# Varying a minibinder against resolvase

The target is resolvase: MRIYAYIRINPNIDDLQKEKESFISVLASFNHKIHPNRIIIELVSVDKSITIRNIFFNLINYSLEEGDFLIVKGIDCLGNSFKEILSTIILIEKKKIKLIILDYANGELKGDIKNSFIHFIEMGFFFEKLFISDQSVQKNYRLSKKVGRPEKLTNDQKQDVINKFKKGFSVYSLAKDLAVSRTVIQRVIEKSND

The starting minibinder: SRAAELLREGALRFRPARTPLEAKRLLNIVLFLIRKEMERILDDGGDPEADRRFYRSLREALEVVAVLVPGFTAEDIERTLEAFRRKYRR

Backbone model:
């Protein structure tokens, strides 16, 4: 019986090492003795789909075998929405992998515990609708505001972004310094890797 | 307020948590949505007014949770707010 542990950490948080150490501490506090090579950490935003979270995708599709345990910190490790979280849980069950969600329970997600969690997807979906509506209004307001000003970098500015990113400047600081959205900076960085 | 509206709408579909597991289930669902909003703000490079609105909204949502979850106290609300500040802000 093999045990894998996985956590997703946003790359923009202040203290990534503290988050890693906290996860390891939580695993030890529940007597989960896991080989260090099977404690998997992925630096990715919660907004990214499982299909883009390459480490998690490879873990569930290629590394895990029937009968293995997968321990995740929270439900954010399983998707970017309640719909995706449910789909991921169904896939894990189909592959006969045993799932533990530490923030929810220190026990396998099966039987009545699983059924209760899935039933709460309707509750989560209701709250998600309310939050999505608020976010959509705020996002549309921000997009409307941005339409009224240019968010285009010159070629010289694009090169400056690339050079500073290689030197360790964060996407956050670069966006702030140039008064553009992080998306603009991310696109410049992504194009530089083509 | 927005918390009162959420509680009223939730009462049509939910019941107060009666066990620690039901409490954790509700909390996990609410905090997932809250985490998505915080990480969107982080990913967008931050906006001090957006941060202030976020923490105000988070406190209001946790106050609703405290109504629905016996034993979730004002101290738990403050602890949760501080955990978010430490994890997602400098």
């Amino acid at each position: 019986m093999r045990i894998y542990a996985y956590i997703r950490i946003n790359p923009n948080i202040d203290d990534l090492q503290k988050e890693k150490e906290s996860f390891i501490s939580v695993l030890a506090s529940f007597n989960h003795k896991i080989h260090p090579n099977r404690i998997i950490i992925e630096l990715v935003s919660v907004d990214k789909s499982i299909t883009i979270r390459n480490i998690f995708f490879n873990l569930i599709n290629y590394s895990l075998e029937e009968g293995d345990f997968l321990i995740v910190k929270g439900i954010d490790c399983l998707g970017n929405s309640f719909k995706e979280i449910l789909s991921t849980i169904i896939l894990i069950e189909k592959k006969k992998i045993k799932l533990i969600i530490l923030d929810y329970a220190n026990g396998e997600l099966k039987g009545d515990i699983k059924n209760s969690f899935i039933h709460f997807i309707e509750m989560g979906f209701f709250f998600e609708k309310l939050f999505i509506s608020d976010q959509s209004v705020q996002k549309n307001y921000r997009l409307s505001k941005k339409v009224g000003r240019p968010e285009k970098l010159t070629n010289d500015q694009k090169q400056d972004v690339i050079n500073k990113f290689k030197k360790g400047f964060s996407v956050y600081s670069l966006a702030k310094d140039l008064a553009v959205s992080r998306t603009v900076i991310q696109r410049v960085i992504e194009k530089s890797n083509d | 307020s927005r918390a009162a509206e959420l509680l009223r709408e939730g009462a049509l579909r939910f019941r107060p948590a009666r066990t620690p597991l039901e409490a954790k289930r509700l909390l996990n669902i609410v905090l997932f949505l809250i985490r998505k909003e915080m990480e969107r703000i982080l990913d967008d490079g931050g906006d001090p007014e957006a941060d202030r609105r976020f923490y105000r909204s988070l406190r209001e949502a946790l106050e609703v949770v405290a109504v629905l979850v016996p034993g979730f106290t004002a101290e738990d609300i403050e602890r949760t707010l501080e955990a978010f500040r430490r994890k997602y802000r400098r």

Nothing here is measured in a lab; all structures and effects on binding are a model's predictions.

## Ala50Ser

Ala50, in the binder's third helix, just grazes the target's Arg142. What does a serine do here?

Result: The modelled interaction gets much weaker, and the starting design remains the incumbent, the best so far. The model cannot place the mutant reliably, and so faint an original contact does not explain the loss.

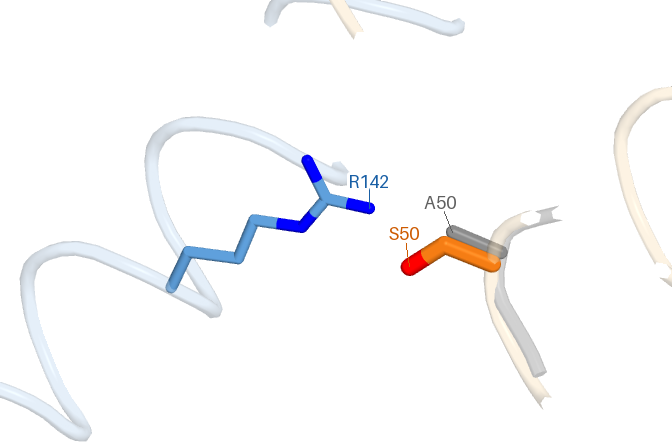
Ala50Ser overlaid on the earlier pose, with the old side chain in gray, the new in orange and target Arg142 in blue. These views use one predicted model apiece and draw its polar contacts as dashes; the text follows the consensus of the predictions, so the two can differ.

## Glu37Ala

The binder's Glu37, in helix 2, hydrogen-bonds to target Gln135. How does alanine compare?

Result: Predicted affinity decreases. Ala37 rests against target Phe131, while binder Ser57 takes up a bond to Gln135. These contacts may not make up for the glutamate's hydrogen bond.

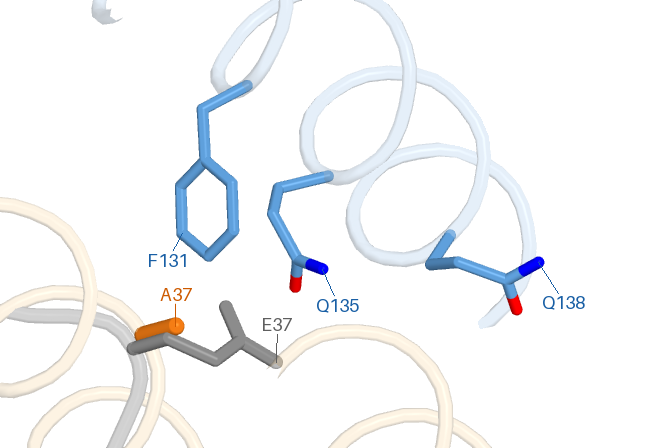
Glu37Ala with target Phe131, Gln135 and Gln138.

## Phe54Ala and Arg90Lys

Phe54, in binder helix 3, has no lasting target contact, while the terminal Arg90 forms a salt bridge with target Asp14. What if they become alanine and lysine?

Result: This mutant is a better predicted binder and becomes the incumbent. Neither new residue holds on to the target, but the pose shifts: binder Leu12 and Arg13 make backbone hydrogen bonds to target Ser170, and binder Arg15 meets target Phe165. The repositioning may help, though neither change can be credited alone.

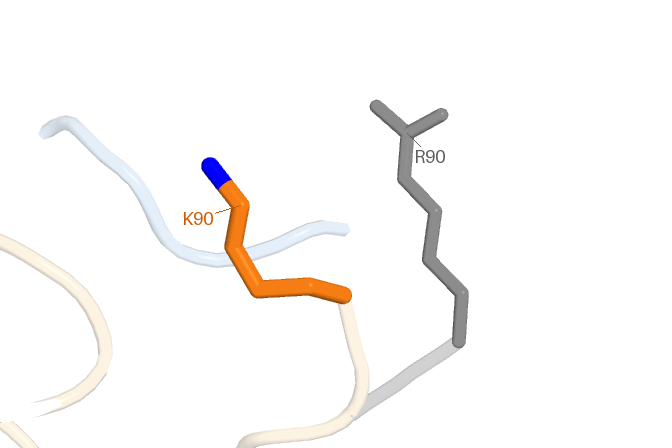
Arg90Lys in the new pose, with no target residue near enough to draw.

## Phe32Ser and Arg89Gln

Phe32, in binder helix 2, nestles among target Ile75, Asp76, Asn80, Ser81, Phe82 and Ile85; Arg89, in the binder's tail, has no regular partner. How do serine at 32 and glutamine at 89 fare?

Result: Predicted affinity decreases sharply. The pose shifts, and Ser32 reaches only Ile75. Emptying a largely hydrophobic pocket is the likely cost, although the two changes are not separated.

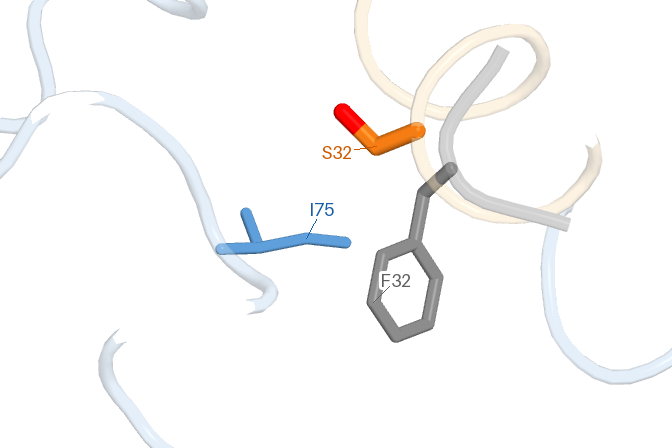
Phe32Ser with target Ile75.

## Phe32Glu

What happens when glutamate takes the place of binder Phe32, against target Ile75, Asp76, Phe82 and Ile85?

Result: By the model, the mutant is far less likely to bind, and no dependable pose emerges. Losing the ring probably hurts, as would burying a negative charge among greasy side chains and beside Asp76.

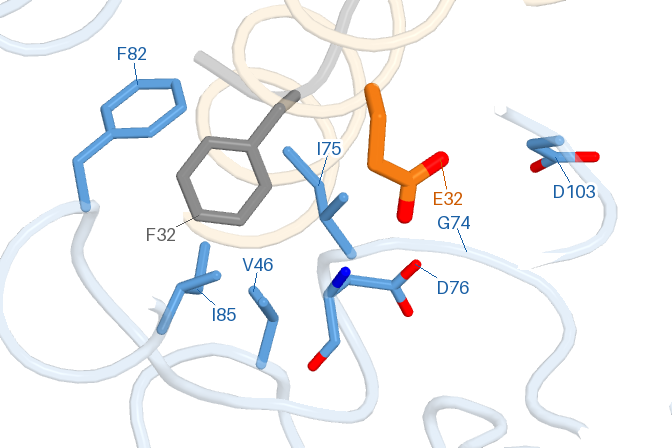
Phe32Glu overlaid on the earlier pose, among target Ile75, Asp76, Phe82 and Ile85.

## Leu12Gln

Leu12, in binder helix 1, leans on target Tyr172 and bonds through its backbone to target Ser170. What does polar glutamine do?

Result: Predicted affinity is essentially unchanged, and the incumbent stays. Gln12 leaves the target, and binder Arg13 and Arg15 lose their contacts with target Ser170 and Phe165, suggesting that this patch contributes little.

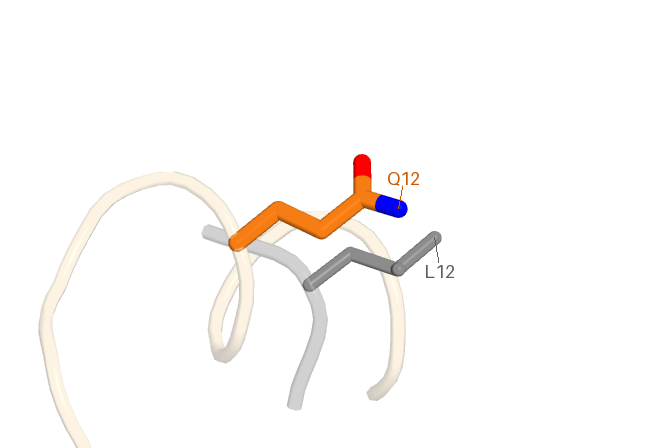
Leu12Gln, with no target residue within drawing range.

## Leu33Gly and Glu39Trp

In binder helix 2, Leu33 lies against target Phe82, Phe127, Glu128 and Phe131. Glu39 forms a salt bridge with target Arg8 and hydrogen bonds with Asn10 and the Val46 backbone. What if they become glycine and tryptophan?

Result: The mutant is a poorer predicted binder. It adopts a different pose, where Gly33 only brushes target Phe82 and Glu128, and Trp39 skims target Asp47. Lost packing, lost polar bonds and a more flexible helix could all contribute.

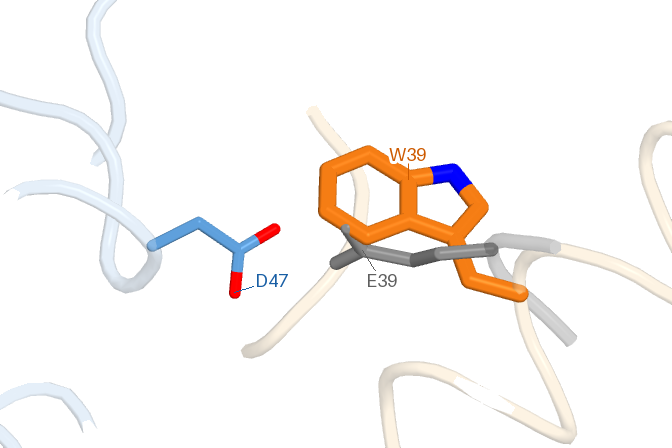
Glu39Trp with target Asp47.

## Arg15Trp and Arg35Tyr

Arg15, in a binder loop, contacts target Phe165 and Gly168, while Arg35 in helix 2 pairs with target Asp76. How do tryptophan at 15 and tyrosine at 35 compare?

Result: The modelled interaction gets far weaker. In a shifted pose, Trp15 finds no stable partner, and Tyr35 hardly reaches target Arg8 and Asp76. The lost salt bridge may matter, but either change could be responsible.

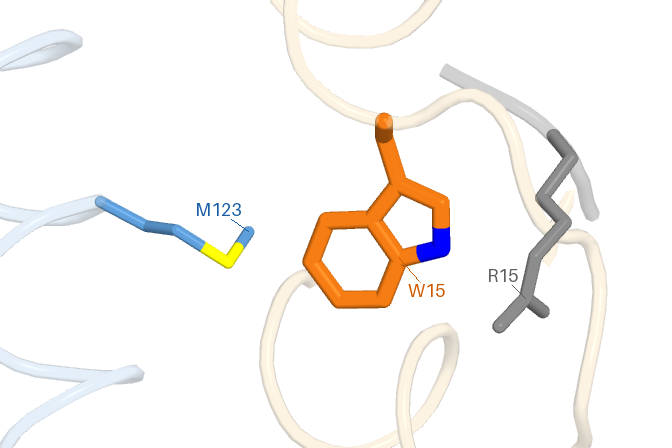
Arg15Trp with target Met123.

## Glu39Gln

Binder Glu39 engages target Arg8, Asn10 and Val46. What follows from glutamine, similar in shape but neutral?

Result: Predicted affinity decreases. The binder shifts, leaving Gln39 against target Ser45 and Asp47 without the former salt bridge or hydrogen bonds. The negative charge seems useful here, consistent with the tryptophan mutant.

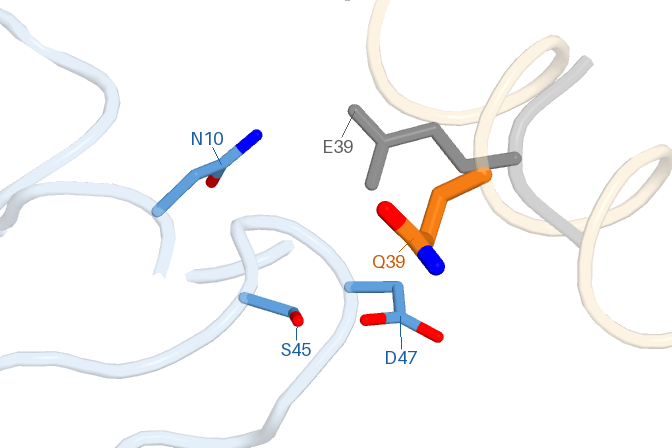
Glu39Gln with target Asn10, Ser45 and Asp47.

## Phe32Ile and Glu39Tyr

Binder Phe32 fills the pocket at target Ile75, Phe82 and Ile85, and binder Glu39 pairs with target Arg8. What do isoleucine and tyrosine do in their places?

Result: This is a much poorer predicted binder. The model settles on no trustworthy arrangement, perhaps because the pocket and the polar site are disturbed together.

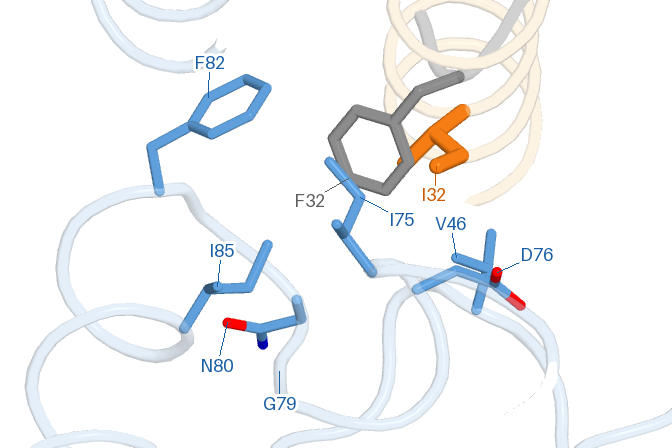
Phe32Ile with target Val46, Ile75, Phe82 and Ile85.

## Phe32Ile

How does isoleucine fare as the only change, replacing binder Phe32 in that same target pocket?

Result: Predicted affinity again decreases steeply, with no reliable pose, so this change suffices for a large loss. Hydrophobicity alone appears insufficient: like serine and glutamate, isoleucine lacks the broad, flat ring that probably fills the pocket.

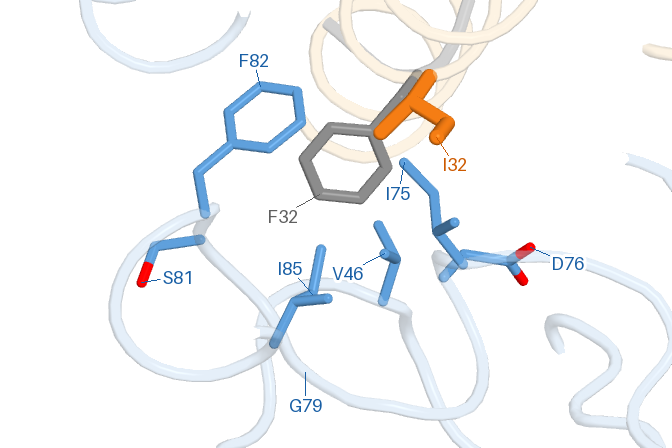
Phe32Ile overlaid on the earlier pose, beside target Ile75, Asp76, Phe82 and Ile85.

## Leu26Tyr

Leu26, in binder helix 2, touches target Phe127. What does the larger tyrosine do?

Result: The modelled interaction is about as strong as before, so the incumbent stands. With a shift in pose, Tyr26 lies on target Phe120 and Met123 while binder Val30 covers Phe127, apparently an even trade of hydrophobic contacts.

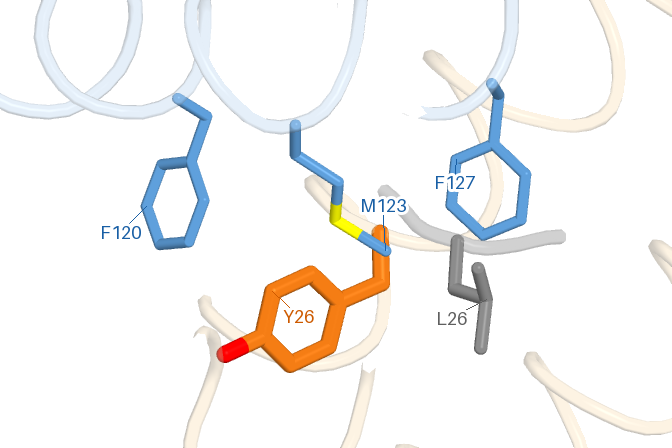
Leu26Tyr with target Phe120, Met123 and Phe127.

## Ile34Ala

In the incumbent, Ile34 of helix 2 makes no persistent contact with the target. What if it is trimmed to alanine?

Result: Predicted affinity increases, and the change joins Phe54Ala and Arg90Lys in a new incumbent. Ala34 meets target Phe131, binder Glu9 gains a salt bridge to target Lys129, and the bonds to target Ser170 disappear. The smaller side chain may let the helix settle closer.

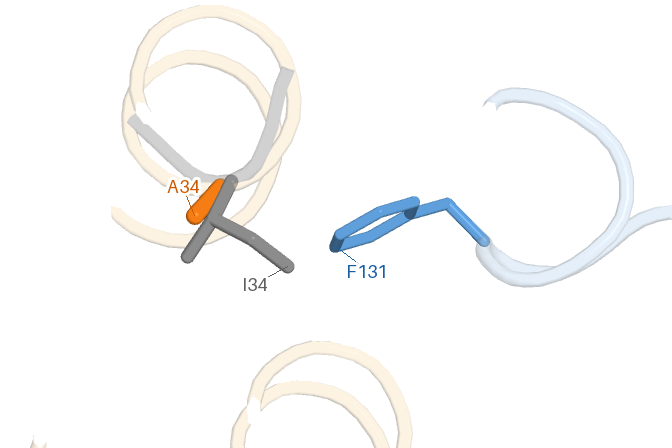
Ile34Ala with target Phe131.

## Arg56Asp and Lys87Trp

Arg56, in binder helix 3, has no consistent target partner; Lys87, in helix 4, forms a salt bridge with target Glu19. How do aspartate at 56 and tryptophan at 87 fare?

Result: The model rates this mutant less likely to bind. Asp56 stays unengaged, and Trp87 only grazes Glu19. The broken salt bridge is a plausible cause, though the charge reversal may also count.

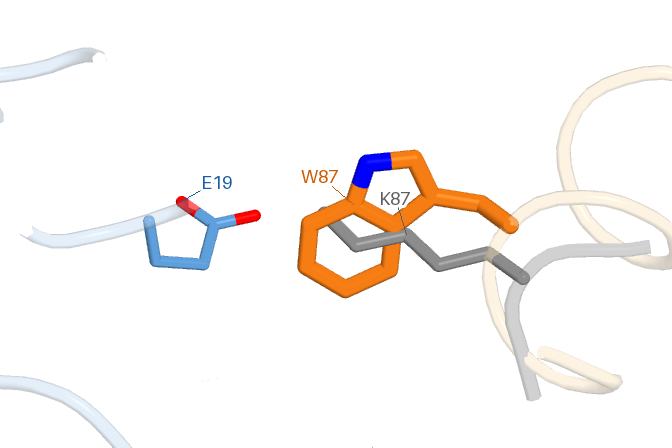
Lys87Trp with target Glu19.

## Ile29Lys and Leu58Gly

Ile29, in binder helix 2, presses against target Phe82, Phe120 and Ile121, while Leu58 in helix 3 skims target Phe131. What if they become lysine and glycine?

Result: A large decrease in predicted affinity follows, and the binder cannot be placed with confidence. Lysine would bring charge into a hydrophobic patch, and glycine may destabilize helix 3; either could explain it.

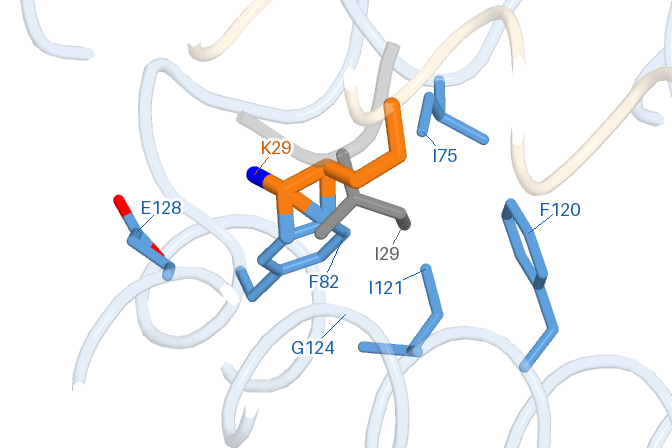
Ile29Lys with target Phe82, Phe120 and Ile121.

## Glu9Tyr and Leu33His

Glu9, in binder helix 1, pairs with target Lys129, and binder Leu33 sits among target Phe82, Phe127, Glu128 and Phe131. What do tyrosine at 9 and histidine at 33 bring?

Result: The modelled interaction gets weaker. Tyr9 trades the salt bridge for contact with target Phe126, and His33 loses Phe127. As the glycine mutant also hints, this aromatic patch may prefer leucine, but neither mutant isolates position 33.

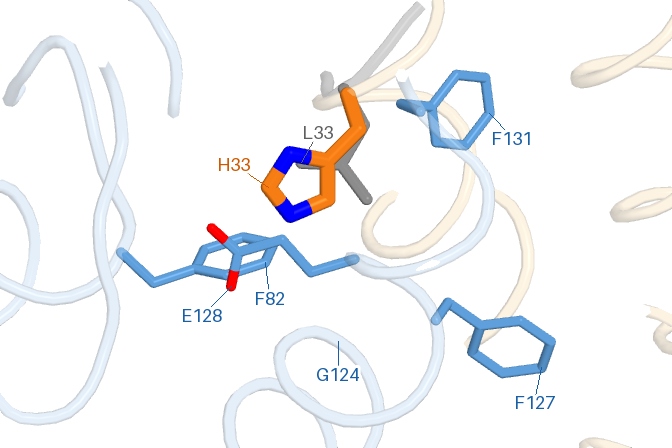
Leu33His with target Phe82, Phe127, Glu128 and Phe131.

## Ser1Lys and Arg25Ser

The binder's Ser1 has no lasting target contact. Arg25, in helix 2, lies along target Tyr104 and Phe120, hydrogen-bonding to the Tyr104 backbone and Ser116. How do lysine at 1 and serine at 25 compare?

Result: Predicted affinity holds roughly level, and neither change is kept. Lys1 stays free, while Ser25 still bonds to Tyr104 and Ser116 and touches Phe120. New packing nearby from binder Leu21 may offset the shorter side chain.

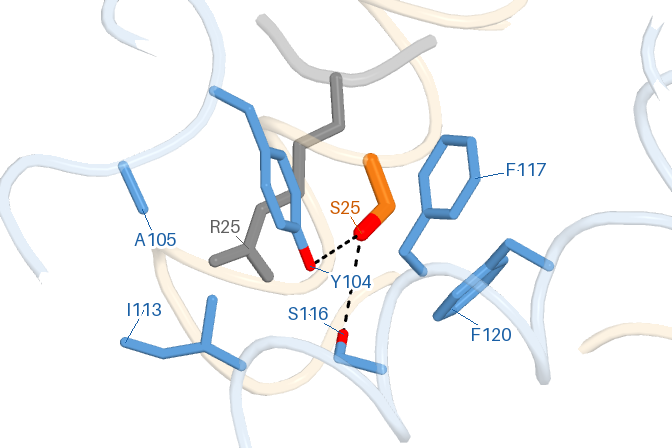
Arg25Ser with target Tyr104, Ser116 and Phe120.

## Asp51Glu

Asp51, in binder helix 3, makes no sustained contact with the target. What does glutamate, one carbon longer, do?

Result: The modelled interaction gets stronger, making this mutant the incumbent. Glu51 has no regular target partner either, but the pose shifts and binder Ile29 gains target Met123, Gly124 and Phe127. That packing may help, though the contacts do not show how the change brings it about.

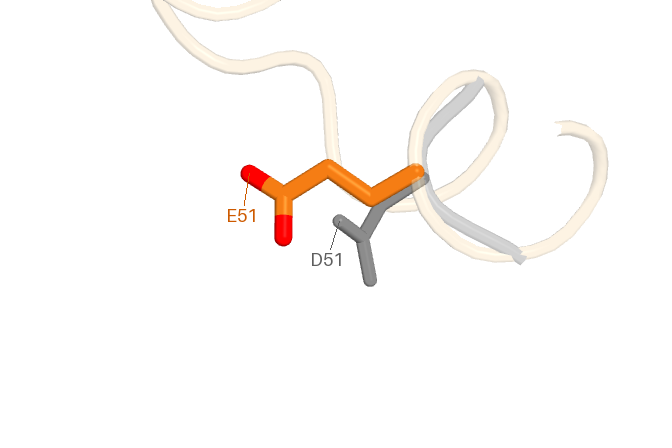
Asp51Glu in the new pose, with no target residue close enough to show.

## The resulting design

The best design of the series carries Ile34Ala, Asp51Glu, Phe54Ala and Arg90Lys. It is a far better predicted binder than the start, with a confidently modelled interface.

Its sequence: SRAAELLREGALRFRPARTPLEAKRLLNIVLFLARKEMERILDDGGDPEAERRAYRSLREALEVVAVLVPGFTAEDIERTLEAFRRKYRK

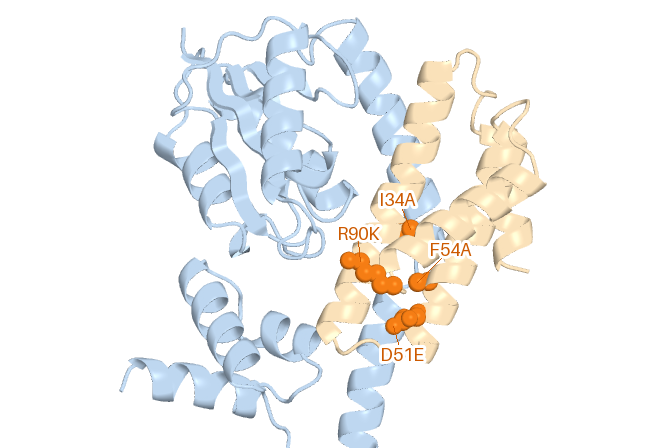
The whole complex, with the target in pale blue, the binder in pale orange and the side chains that differ from the start as orange spheres.

## What resolvase wants from a binder

The predictions favor a binder whose second helix lays a hydrophobic face on the target's phenylalanine-rich surface. The clearest preference is for binder Phe32 in the pocket lined by target Ile75, Phe82 and Ile85, where even isoleucine is a poor substitute. Binder Ile29 and Leu33 extend that face across target Phe120, Phe127 and Phe131. Both appear to need nonpolar side chains, although the evidence comes from paired changes. At binder position 34, beside target Phe131, small alanine is favored over isoleucine.

Around this core, the model prefers glutamate at binder position 39, which ends up beside target Ser45, Val46 and Asp47, and also at 51, whose effect seems indirect. Binder positions 12, 25 and 26 tolerate the substitutions tried.

The predictions argue against putting charge, polar groups or glycine into the hydrophobic face at 29, 32 and 33, and against serine at binder position 50. More tentatively, they discourage swapping the binder's charged Glu9, Arg15, Arg35 or Lys87 for bulky aromatics.